# Fitting a helical minibinder to a winged helix-turn-helix regulator

How does a small protein cover exposed hydrocarbon while satisfying the polar groups around it? This site, on a winged helix-turn-helix transcriptional regulator from Erysipelothrix inopinata, mixes leucines and aromatic rings with histidines and acidic side chains. Burying the nonpolar groups releases water, but a polar group that loses its water needs a new partner.

The target sequence: MIRIKELEKNNEVNPSQTHIIEMIGSYPQTTANEITEHLNVTKGLVSQLIKELVEHGYVIQKTDKSDKRIKRLSLTDNGLRIYRYHAECHNILIDTLEDNLTPDEQETFMKGLDLLNQALKEYEK

The starting binder, 72 residues with two helices: NKNEMKRKIDEFFDRAYRIYLQLLARLEENDDDDDDEEEEDKELAQLLDSLLSSPESVLYLFVRIIRFIRKQ

Predicted complex (target, then binder):
């Protein structure tokens, strides 16, 4: 049984910061360059977001031991808390959909999601 | 299938976040552009900001309503 109260969030971070935290949590020791390539935005924007997250105590940036030009990213305990909260919300959504939709309804939902993804992809440059 | 649904939901949110960031970058970069295109970017950014500020909240609410109605 899923408790709704546990899913409600106290949002300390904005969506841009949330996504950076999720990328670092999913790919420990990633770099700003790797994040920039995935997001297809400017390096300056990614660097600014990372700087803010470091300043607010969510992200750690360390120079790579093998190559001093590379800075690797990881999450602090507070960053991990944000990461786990959003990952759990995502998992609960998936479980709720599976538990409450028939297989035919799940297929219909996924076709709608395909259309939405396609519309977003067309907007993407 | 749970794995396929998970993959499509993950793809949707990853793309929504990516477009949201691209829109914010474009809006900060241009103050003097064509009002029609900038207005469309602002509208989509606001919709995505609302969706992503409480991730899955809209979809979750729809599923909770369906669950309530169907589980009697």
């Amino acid at each position: 049984m899923i408790r709704i109260k546990e899913l409600e969030k106290n949002n300390e971070v904005n969506p841009s910061q949330t996504h950076i935290i999720e990328m670092i949590g999913s790919y420990p020791q990633t770099t700003a360059n790797e994040i920039t390539e995935h997001l297809n935005v400017t390096k300056g924007l990614v660097s600014q977001l990372i700087k803010e997250l470091v300043e607010h105590g969510y992200v750690i940036q360390k120079t790579d031991k093998s190559d001093k030009r590379i800075k690797r990213l990881s999450l602090t305990d507070n960053g991990l808390r944000i990461y786990r909260y959003h990952a759990e919300c995502h998992n609960i959504l998936i479980d709720t959909l599976e538990d409450n939709l028939t297989p035919d309804e799940q297929e219909t939902f996924m076709k709608g999601l395909d259309l939405l993804n396609q519309a977003l992809k067309e907007y993407e440059k | 299938n749970k794995n396929e649904m998970k993959r499509k939901i993950d793809e949707f949110f990853d793309r929504a976040y990516r477009i949201y960031l691209q829109l914010l970058a474009r809006l900060e970069e241009n103050d003097d552009d064509d009002d029609d295109e900038e207005e469309e970017d602002k509208e989509l950014a606001q919709l995505l900001d609302s969706l992503l500020s409480s991730p899955e909240s809209v979809l979750y609410l729809f599923v909770r309503i369906i669950r309530f109605i169907r589980k009697q």

All structures and binding outcomes here come from computational prediction, not measurement. In each round, a script makes mutations in the parent sequence, the best binder so far, and the result is compared with that parent.

## Glu56Gln/Arg64Gln

What happens when two charges on the binder's second helix become neutral amides? Predicted binding hardly changes, and the parent stays. Gln56 rests against the target's Cys89, which the glutamate only grazed, while position 64 has no lasting contact either way. Neither charge seems essential.

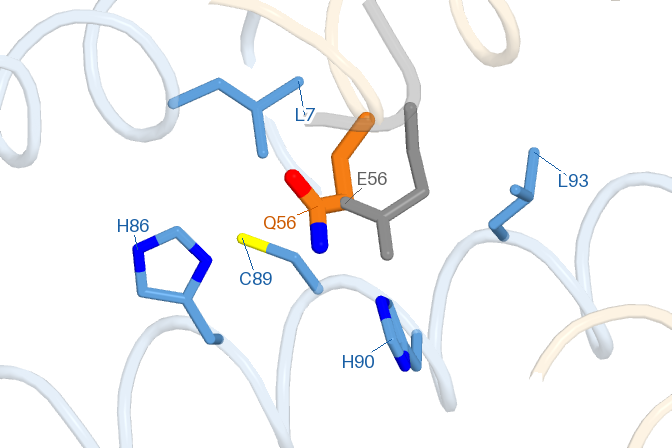
Glu56Gln near the target's His86, Cys89 and His90, with the old side chain gray, the new one orange and target residues blue. Throughout, dashed lines are the polar contacts of just the one model drawn; some don't hold up in repeat predictions, and the text doesn't count them.

## Glu56Gly/Arg64Lys

Suppose position 56 loses its side chain and position 64 stays positive? Again binding is predicted to hold level, and neither mutation is kept. Gly56 gives up the faint touch on the target's Cys89, and Lys64 finds no steady partner. There was apparently little here to lose.

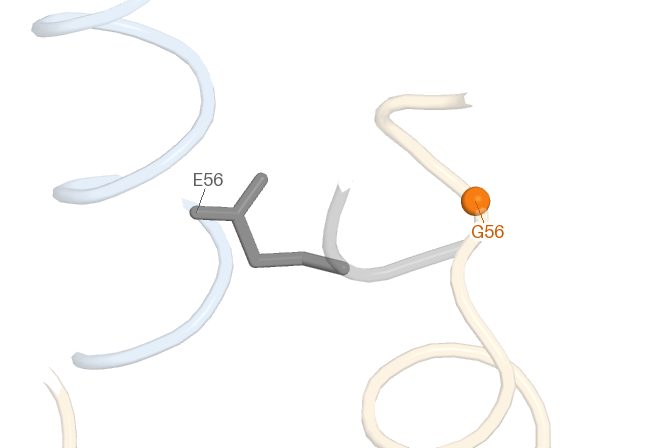
Glu56Gly, with the old binder laid onto the new pose and no target residue close enough to draw.

## Ile9Val/Asp10Ala

What comes of shortening two neighbors in the first helix? The prediction shows no real change in binding, so the parent stands. Ile9 lay against the target's Leu93, Phe109 and Leu113; valine keeps Leu113 and meets Ile94 instead. Ala10 cannot make the aspartate's hydrogen bond to the target's His90, a loss this pair tolerates.

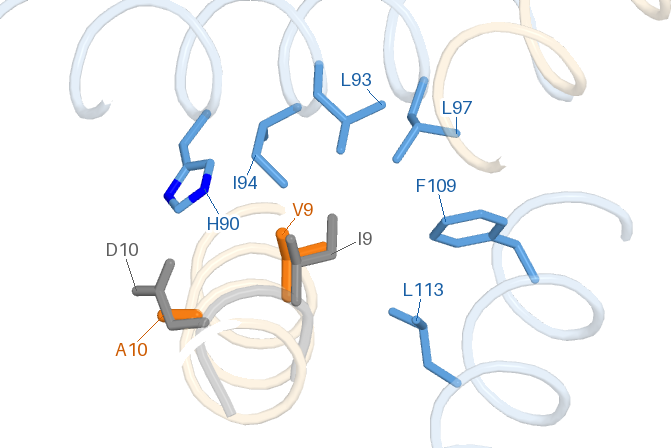
Ile9Val/Asp10Ala with the target's His90, Leu93, Ile94, Phe109 and Leu113.

## Glu4Arg/Pro55Glu

How about reversing a charge in the first helix and replacing a proline in the second? This is predicted to improve binding, and both mutations enter the parent sequence. Arg4 keeps the contact with the target's Met110 and adds a salt bridge to Glu107. Pro55 simply leaned on the target's His86, whereas Glu55 hydrogen bonds to both His86 and His90. Each new side chain finds a complementary partner, so either or both could explain the gain.

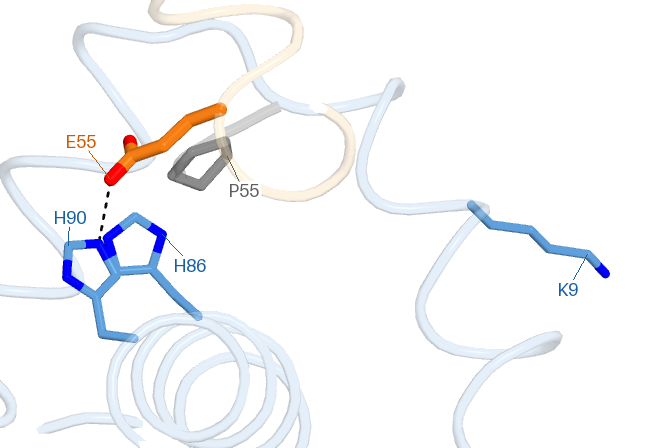
Pro55Glu with the target's Lys9, His86 and His90.

## Leu44Ala/Phe62Tyr

Can the second helix trade a leucine for alanine while a phenylalanine gains a hydroxyl? The pair is predicted to impair binding and is dropped. Ala44 scarcely reaches the target's Tyr123, which leucine covered. Tyr62 moves from a marginal contact with the target's Leu93 to lie against Leu101 and Phe109. Uncovering Tyr123 may be costly, as may placing a hydroxyl among nonpolar groups.

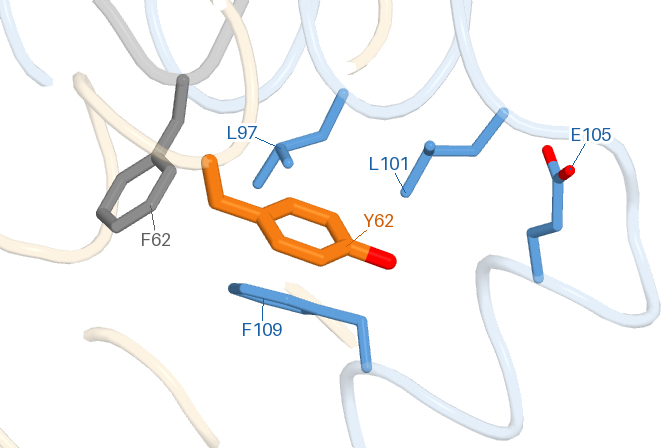
Phe62Tyr near the target's Leu97, Leu101 and Phe109, with the old binder laid onto the new pose.

## Asn1Phe/Glu40Phe/Arg70Trp

What if three polar residues, at the binder's tip and in its second helix, turn aromatic? Predicted binding is greatly impaired, and the parent is retained. Phe1 spreads over the target's Leu97, Glu98 and Met110 but loses the hydrogen bond to Gln106. Phe40 still touches the target's Tyr123 without bonding to it. Trp70 meets the target's Thr108, giving up a salt bridge to Glu105 and a hydrogen bond to Asn100's backbone. Added bulk seems a poor exchange for these polar links.

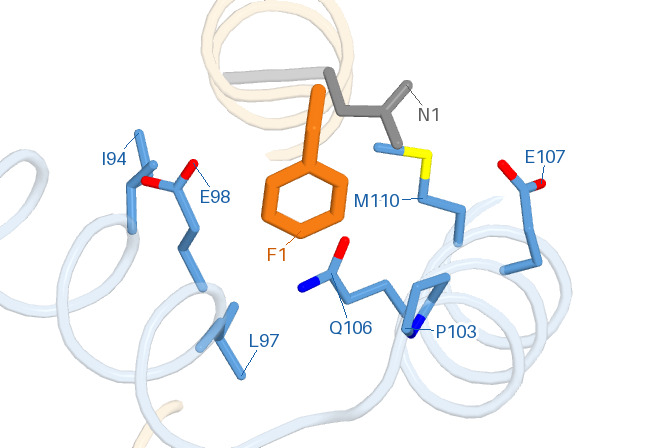
Asn1Phe with the target's Leu97, Glu98, Gln106 and Met110.

## Leu44Ser/Ser53Val

What if one position in the second helix turns polar and another nonpolar? These mutations are predicted to impair binding severely and are discarded. Val53 sits closer against the target's Pro15 than serine did, but Ser44 nearly loses Tyr123. Both small replacements for Leu44 accompany setbacks, suggesting that its reach matters, although neither is tested alone.

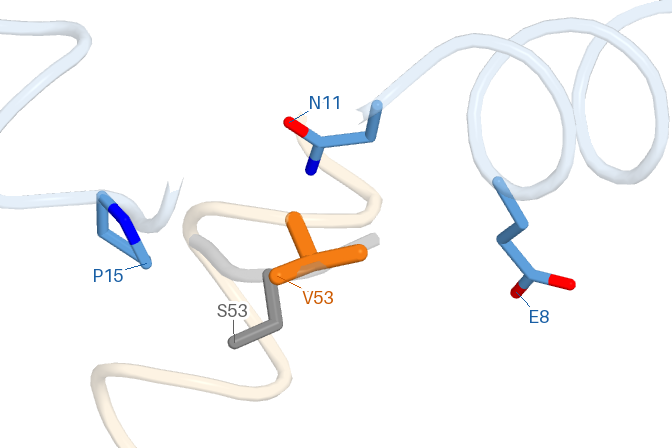
Ser53Val with the target's Glu8, Asn11 and Pro15.

## Asp49Trp/Arg67Leu

Do two hydrophobic residues in place of charges on the second helix matter? Predicted binding stays much the same, as does the parent. Trp49 settles on the target's Pro15, which aspartate only brushed. Leu67 replaces a hydrogen bond to the target's Thr96 with nonpolar contact. The changes may offset each other, or both may be minor.

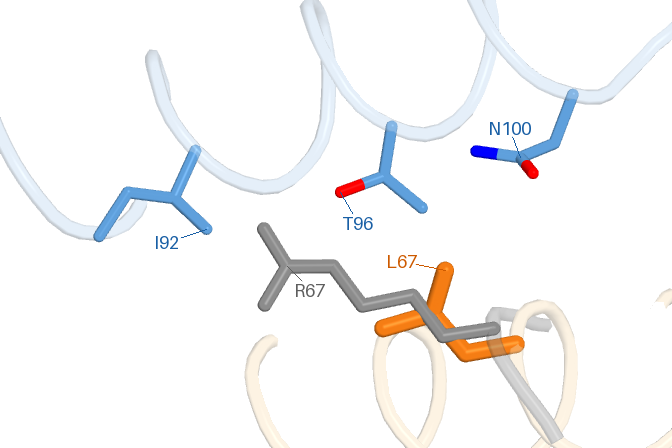
Arg67Leu with the target's Ile92, Thr96 and Asn100.

## Lys2Arg/Lys6Arg/Glu40Asp

Are mutations in both helices harmless if every charge is conserved? Here they are predicted to impair binding, so none is kept. Arg2 adds a salt bridge to the target's Glu98, and Arg6 a hydrogen bond to Asn91. The shorter Asp40, however, loses the hydrogen bond to the target's Tyr123, as Phe40 did, and the binder's Asn1 and Arg70 lose hydrogen bonds too. These losses plausibly outweigh the gains.

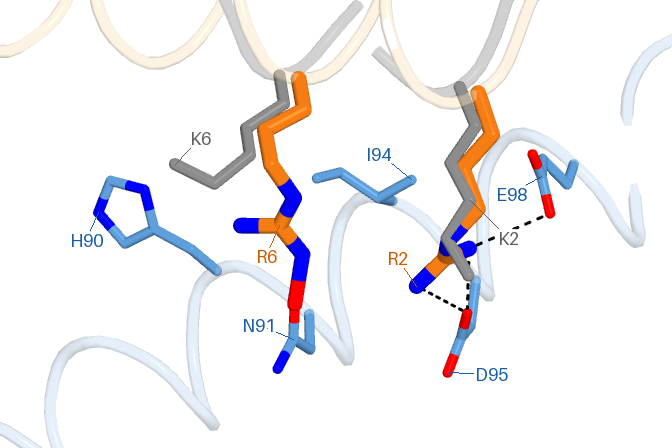
Lys2Arg/Lys6Arg with the target's Asn91, Ile94, Asp95 and Glu98.

## Ile9Val/Phe62Leu

What about a smaller hydrophobic residue in each helix? The model predicts improved binding, making this the new parent sequence. Val9 keeps this parent's contacts with the target's Ile94 and Phe109 and adds Leu113. Leu62, like the phenylalanine, only skims the target's Leu93. The helices may seat more comfortably, but Ile9Val was neutral in different company, so valine cannot take sole credit.

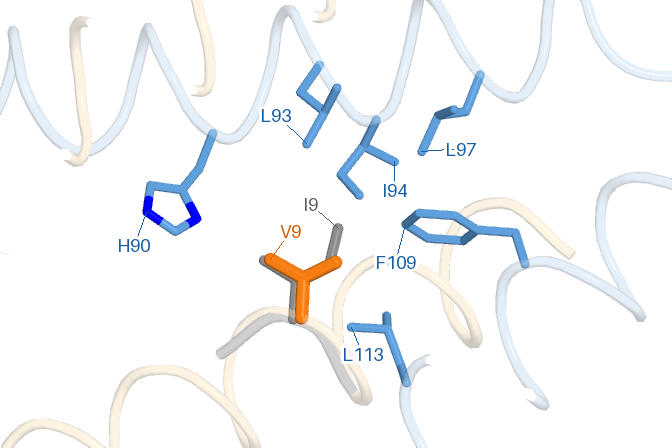
Ile9Val with the target's Ile94, Phe109 and Leu113.

## Leu59Arg/Arg64Glu

How does the second helix respond to one new charge and one reversed? Binding is predicted to be sharply impaired, and both are rejected. Leu59 nestled against the target's Cys89 and His90; arginine holds neither, probably because its charged tip prefers water. Glu64 loses only a glancing touch on the target's Met1. Since position 64 tolerated glutamine and lysine, Arg59 is the likelier cause, though the charge reversal may contribute.

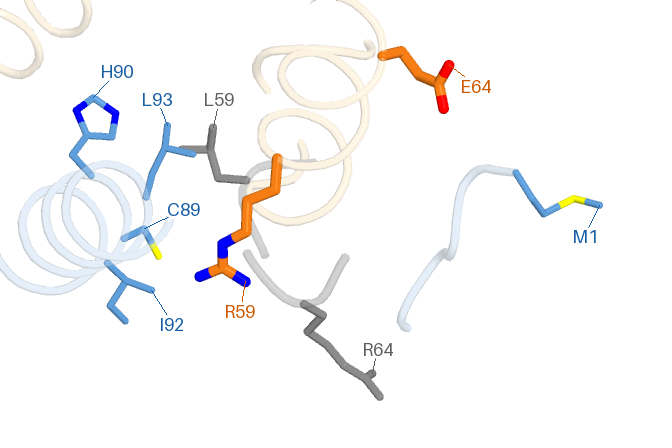
Leu59Arg/Arg64Glu with the target's Met1, Cys89, His90 and Leu93.

## Ala25Asp/Val63Ala/Ile69Ala

What follows from an acid late in the first helix and two alanines in the second? Together they are predicted to improve binding, and all pass into the parent sequence. Ala25 touched only the target's Val41; aspartate also reaches Leu45 and hydrogen bonds to Thr42 and its backbone. Ala63 retains valine's contacts with the target's Ile92, Leu93 and Thr96, while position 69 stays clear of the target. Asp25 offers the most visible explanation, but a smaller residue 63 might also let its helix settle closer.

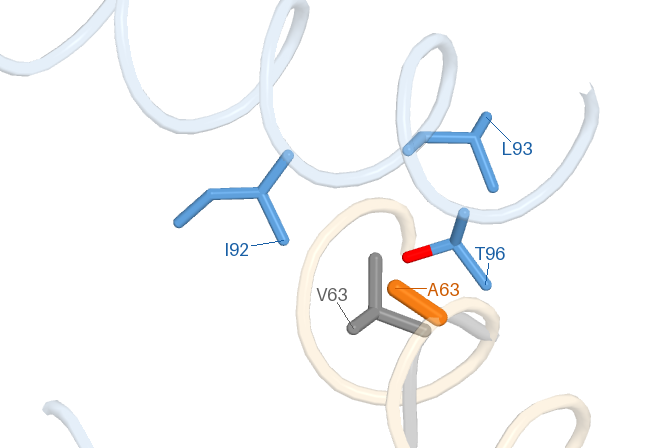
Val63Ala with the target's Ile92, Leu93 and Thr96.

## Met5Val/Arg15Ile

Can two long side chains in the first helix give way to branched ones? The exchange is predicted to impair binding, and the parent remains. Val5 keeps the target's Leu97, Gln106 and Met110 but loses Glu98 and Phe109. Ile15 still lies along the target's Leu120 and Lys121, yet cannot reproduce arginine's hydrogen bond to Asn117 or salt bridge to Glu124. Either loss could be responsible.

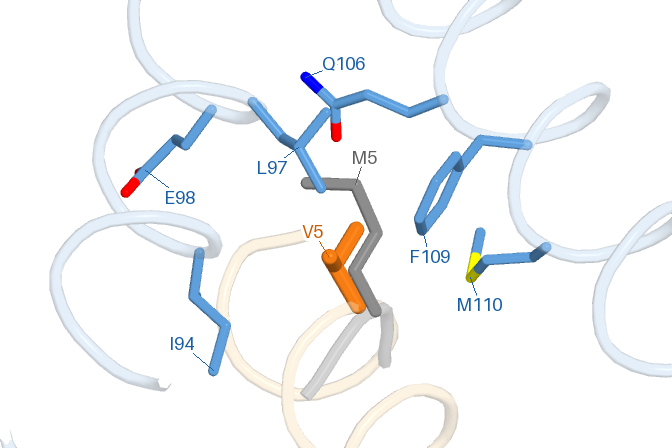
Met5Val with the target's Leu97, Glu98, Gln106, Phe109 and Met110.

## Met5Val/Asp14Glu

And if the same valine comes with a longer acid in the first helix? Predicted binding is essentially unchanged, and the parent stays. Val5 holds only the target's Leu97 and Met110, and Glu14 loses the hydrogen bond to His38. That tolerance points toward Arg15Ile as the previous round's problem.

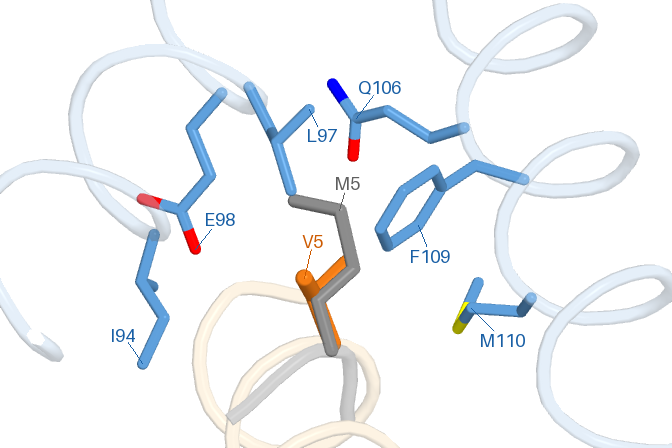
Met5Val with the target's Leu97, Phe109 and Met110.

## Met5Val/Tyr60Asn

What if Val5 is paired with a small amide in the second helix? Binding is predicted to neither improve nor suffer, and neither mutation is adopted. Val5 again misses the target's Phe109. Tyr60 rested on the target's Ile92, while asparagine only flits past Tyr85, Cys89 and Ile92. The ring appears dispensable.

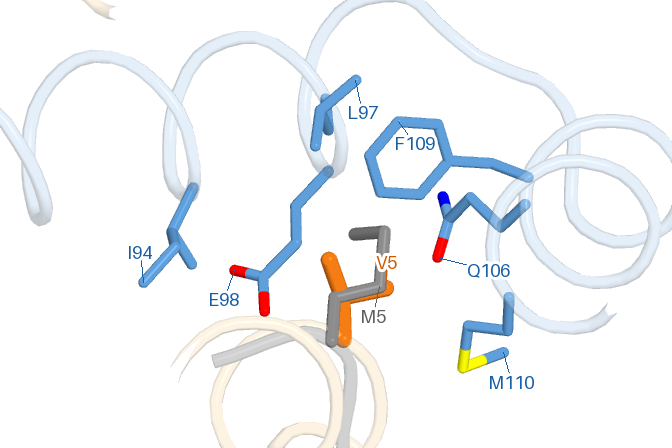
Met5Val with the target's Leu97, Gln106, Phe109 and Met110.

## Asn1Ser/Tyr20Phe

Does it matter if the binder's first residue shrinks and a first-helix tyrosine sheds its hydroxyl? Predicted binding barely moves, so the parent is kept. Ser1 loses the hydrogen bond to the target's Gln106 and the contact with Met110, while Phe20 preserves the contact with Pro15. The Gln106 bond therefore seems an unlikely main cause of the aromatic trio's setback.

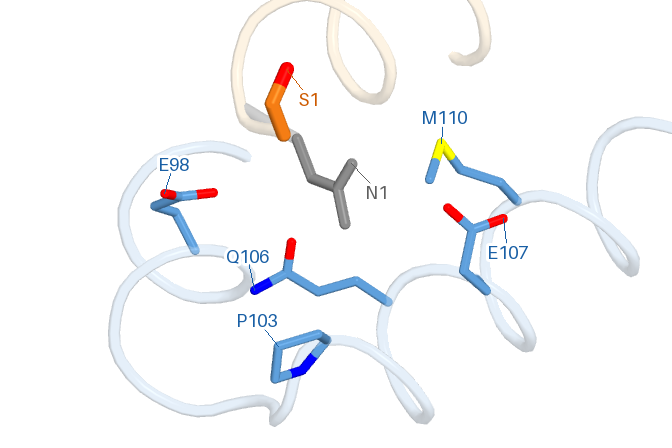
Asn1Ser with the target's Glu98, Gln106 and Met110.

## Met5Val/Val58Leu

How does Val5 fare alongside a larger residue in the second helix? The pair is predicted to bind about as well as the parent, which stands. Val5 now touches only the target's Met110, and position 58 has no steady target contact before or after. Methionine's broad reach seems to count for little.

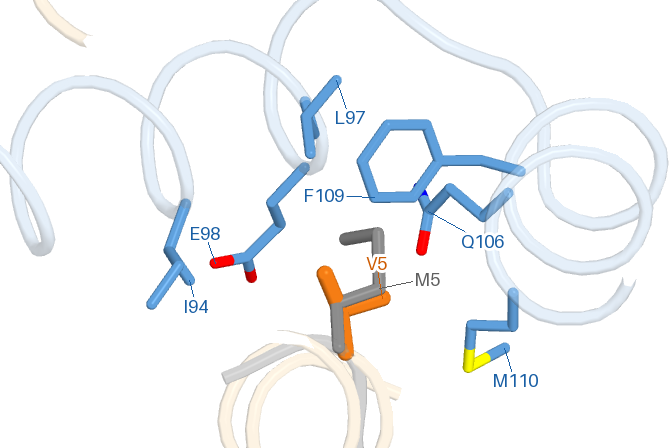
Met5Val with the target's Leu97, Gln106 and Met110.

## Glu11Asp/Leu24Ala

What does trimming two side chains along the first helix do? It leaves predicted binding about level, and neither mutation is carried forward. Asp11 draws back from the target's Asn117, and Ala24 loses leucine's faint contact with Ser16. Both contacts look peripheral.

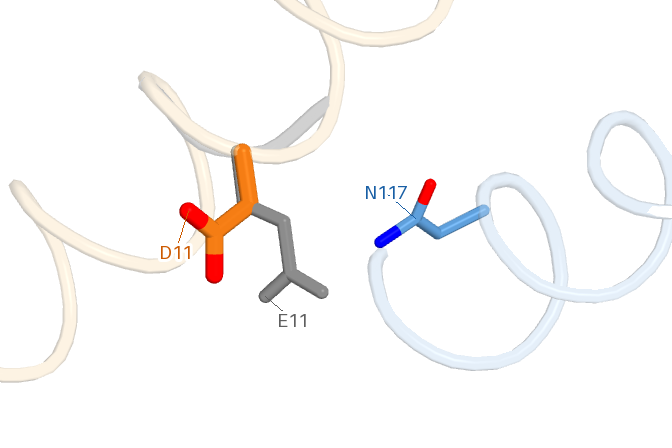
Glu11Asp with the target's Asn117.

## What the target asks of a binder

The best design carries Glu4Arg/Ile9Val/Ala25Asp/Pro55Glu/Phe62Leu/Val63Ala/Ile69Ala. It is predicted to bind far better than the starting binder, with a confidently modelled interface.

Its sequence: NKNRMKRKVDEFFDRAYRIYLQLLDRLEENDDDDDDEEEEDKELAQLLDSLLSSEESVLYLLARIIRFARKQ

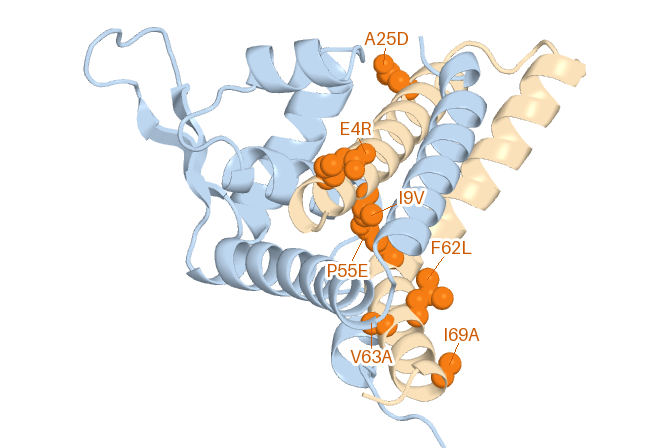
The final complex, with the target pale blue, the binder pale orange and side chains that differ from the start as orange spheres.

The predictions favor a nonpolar center of moderate bulk. The binder's Val9, Phe12 and Ile19 cover the target's stretch from Phe109 to Tyr123. Leucine suits binder position 44, against the target's Tyr123, and position 59, against Cys89, His90 and Leu93. Leucine at 62 and alanine at 63 are large enough.

Around that center, the predictions favor polar side chains with matching partners. The binder's Arg4, Arg15 and Arg70 pair with the target's Glu107, Glu124 and Glu105, respectively. Its Glu55 bonds to the target's His86 and His90, and its Asp25 to Thr42. Glutamate is also the safer choice at binder position 40, although it holds no steady target contact in the final model.

The predictions disfavor shrinking the binder's Leu44, putting a charge at position 59, and trading paired arginines for hydrophobic groups. Because the mutations came in groups, each of these preferences is an inference, and none has been tested by experiment.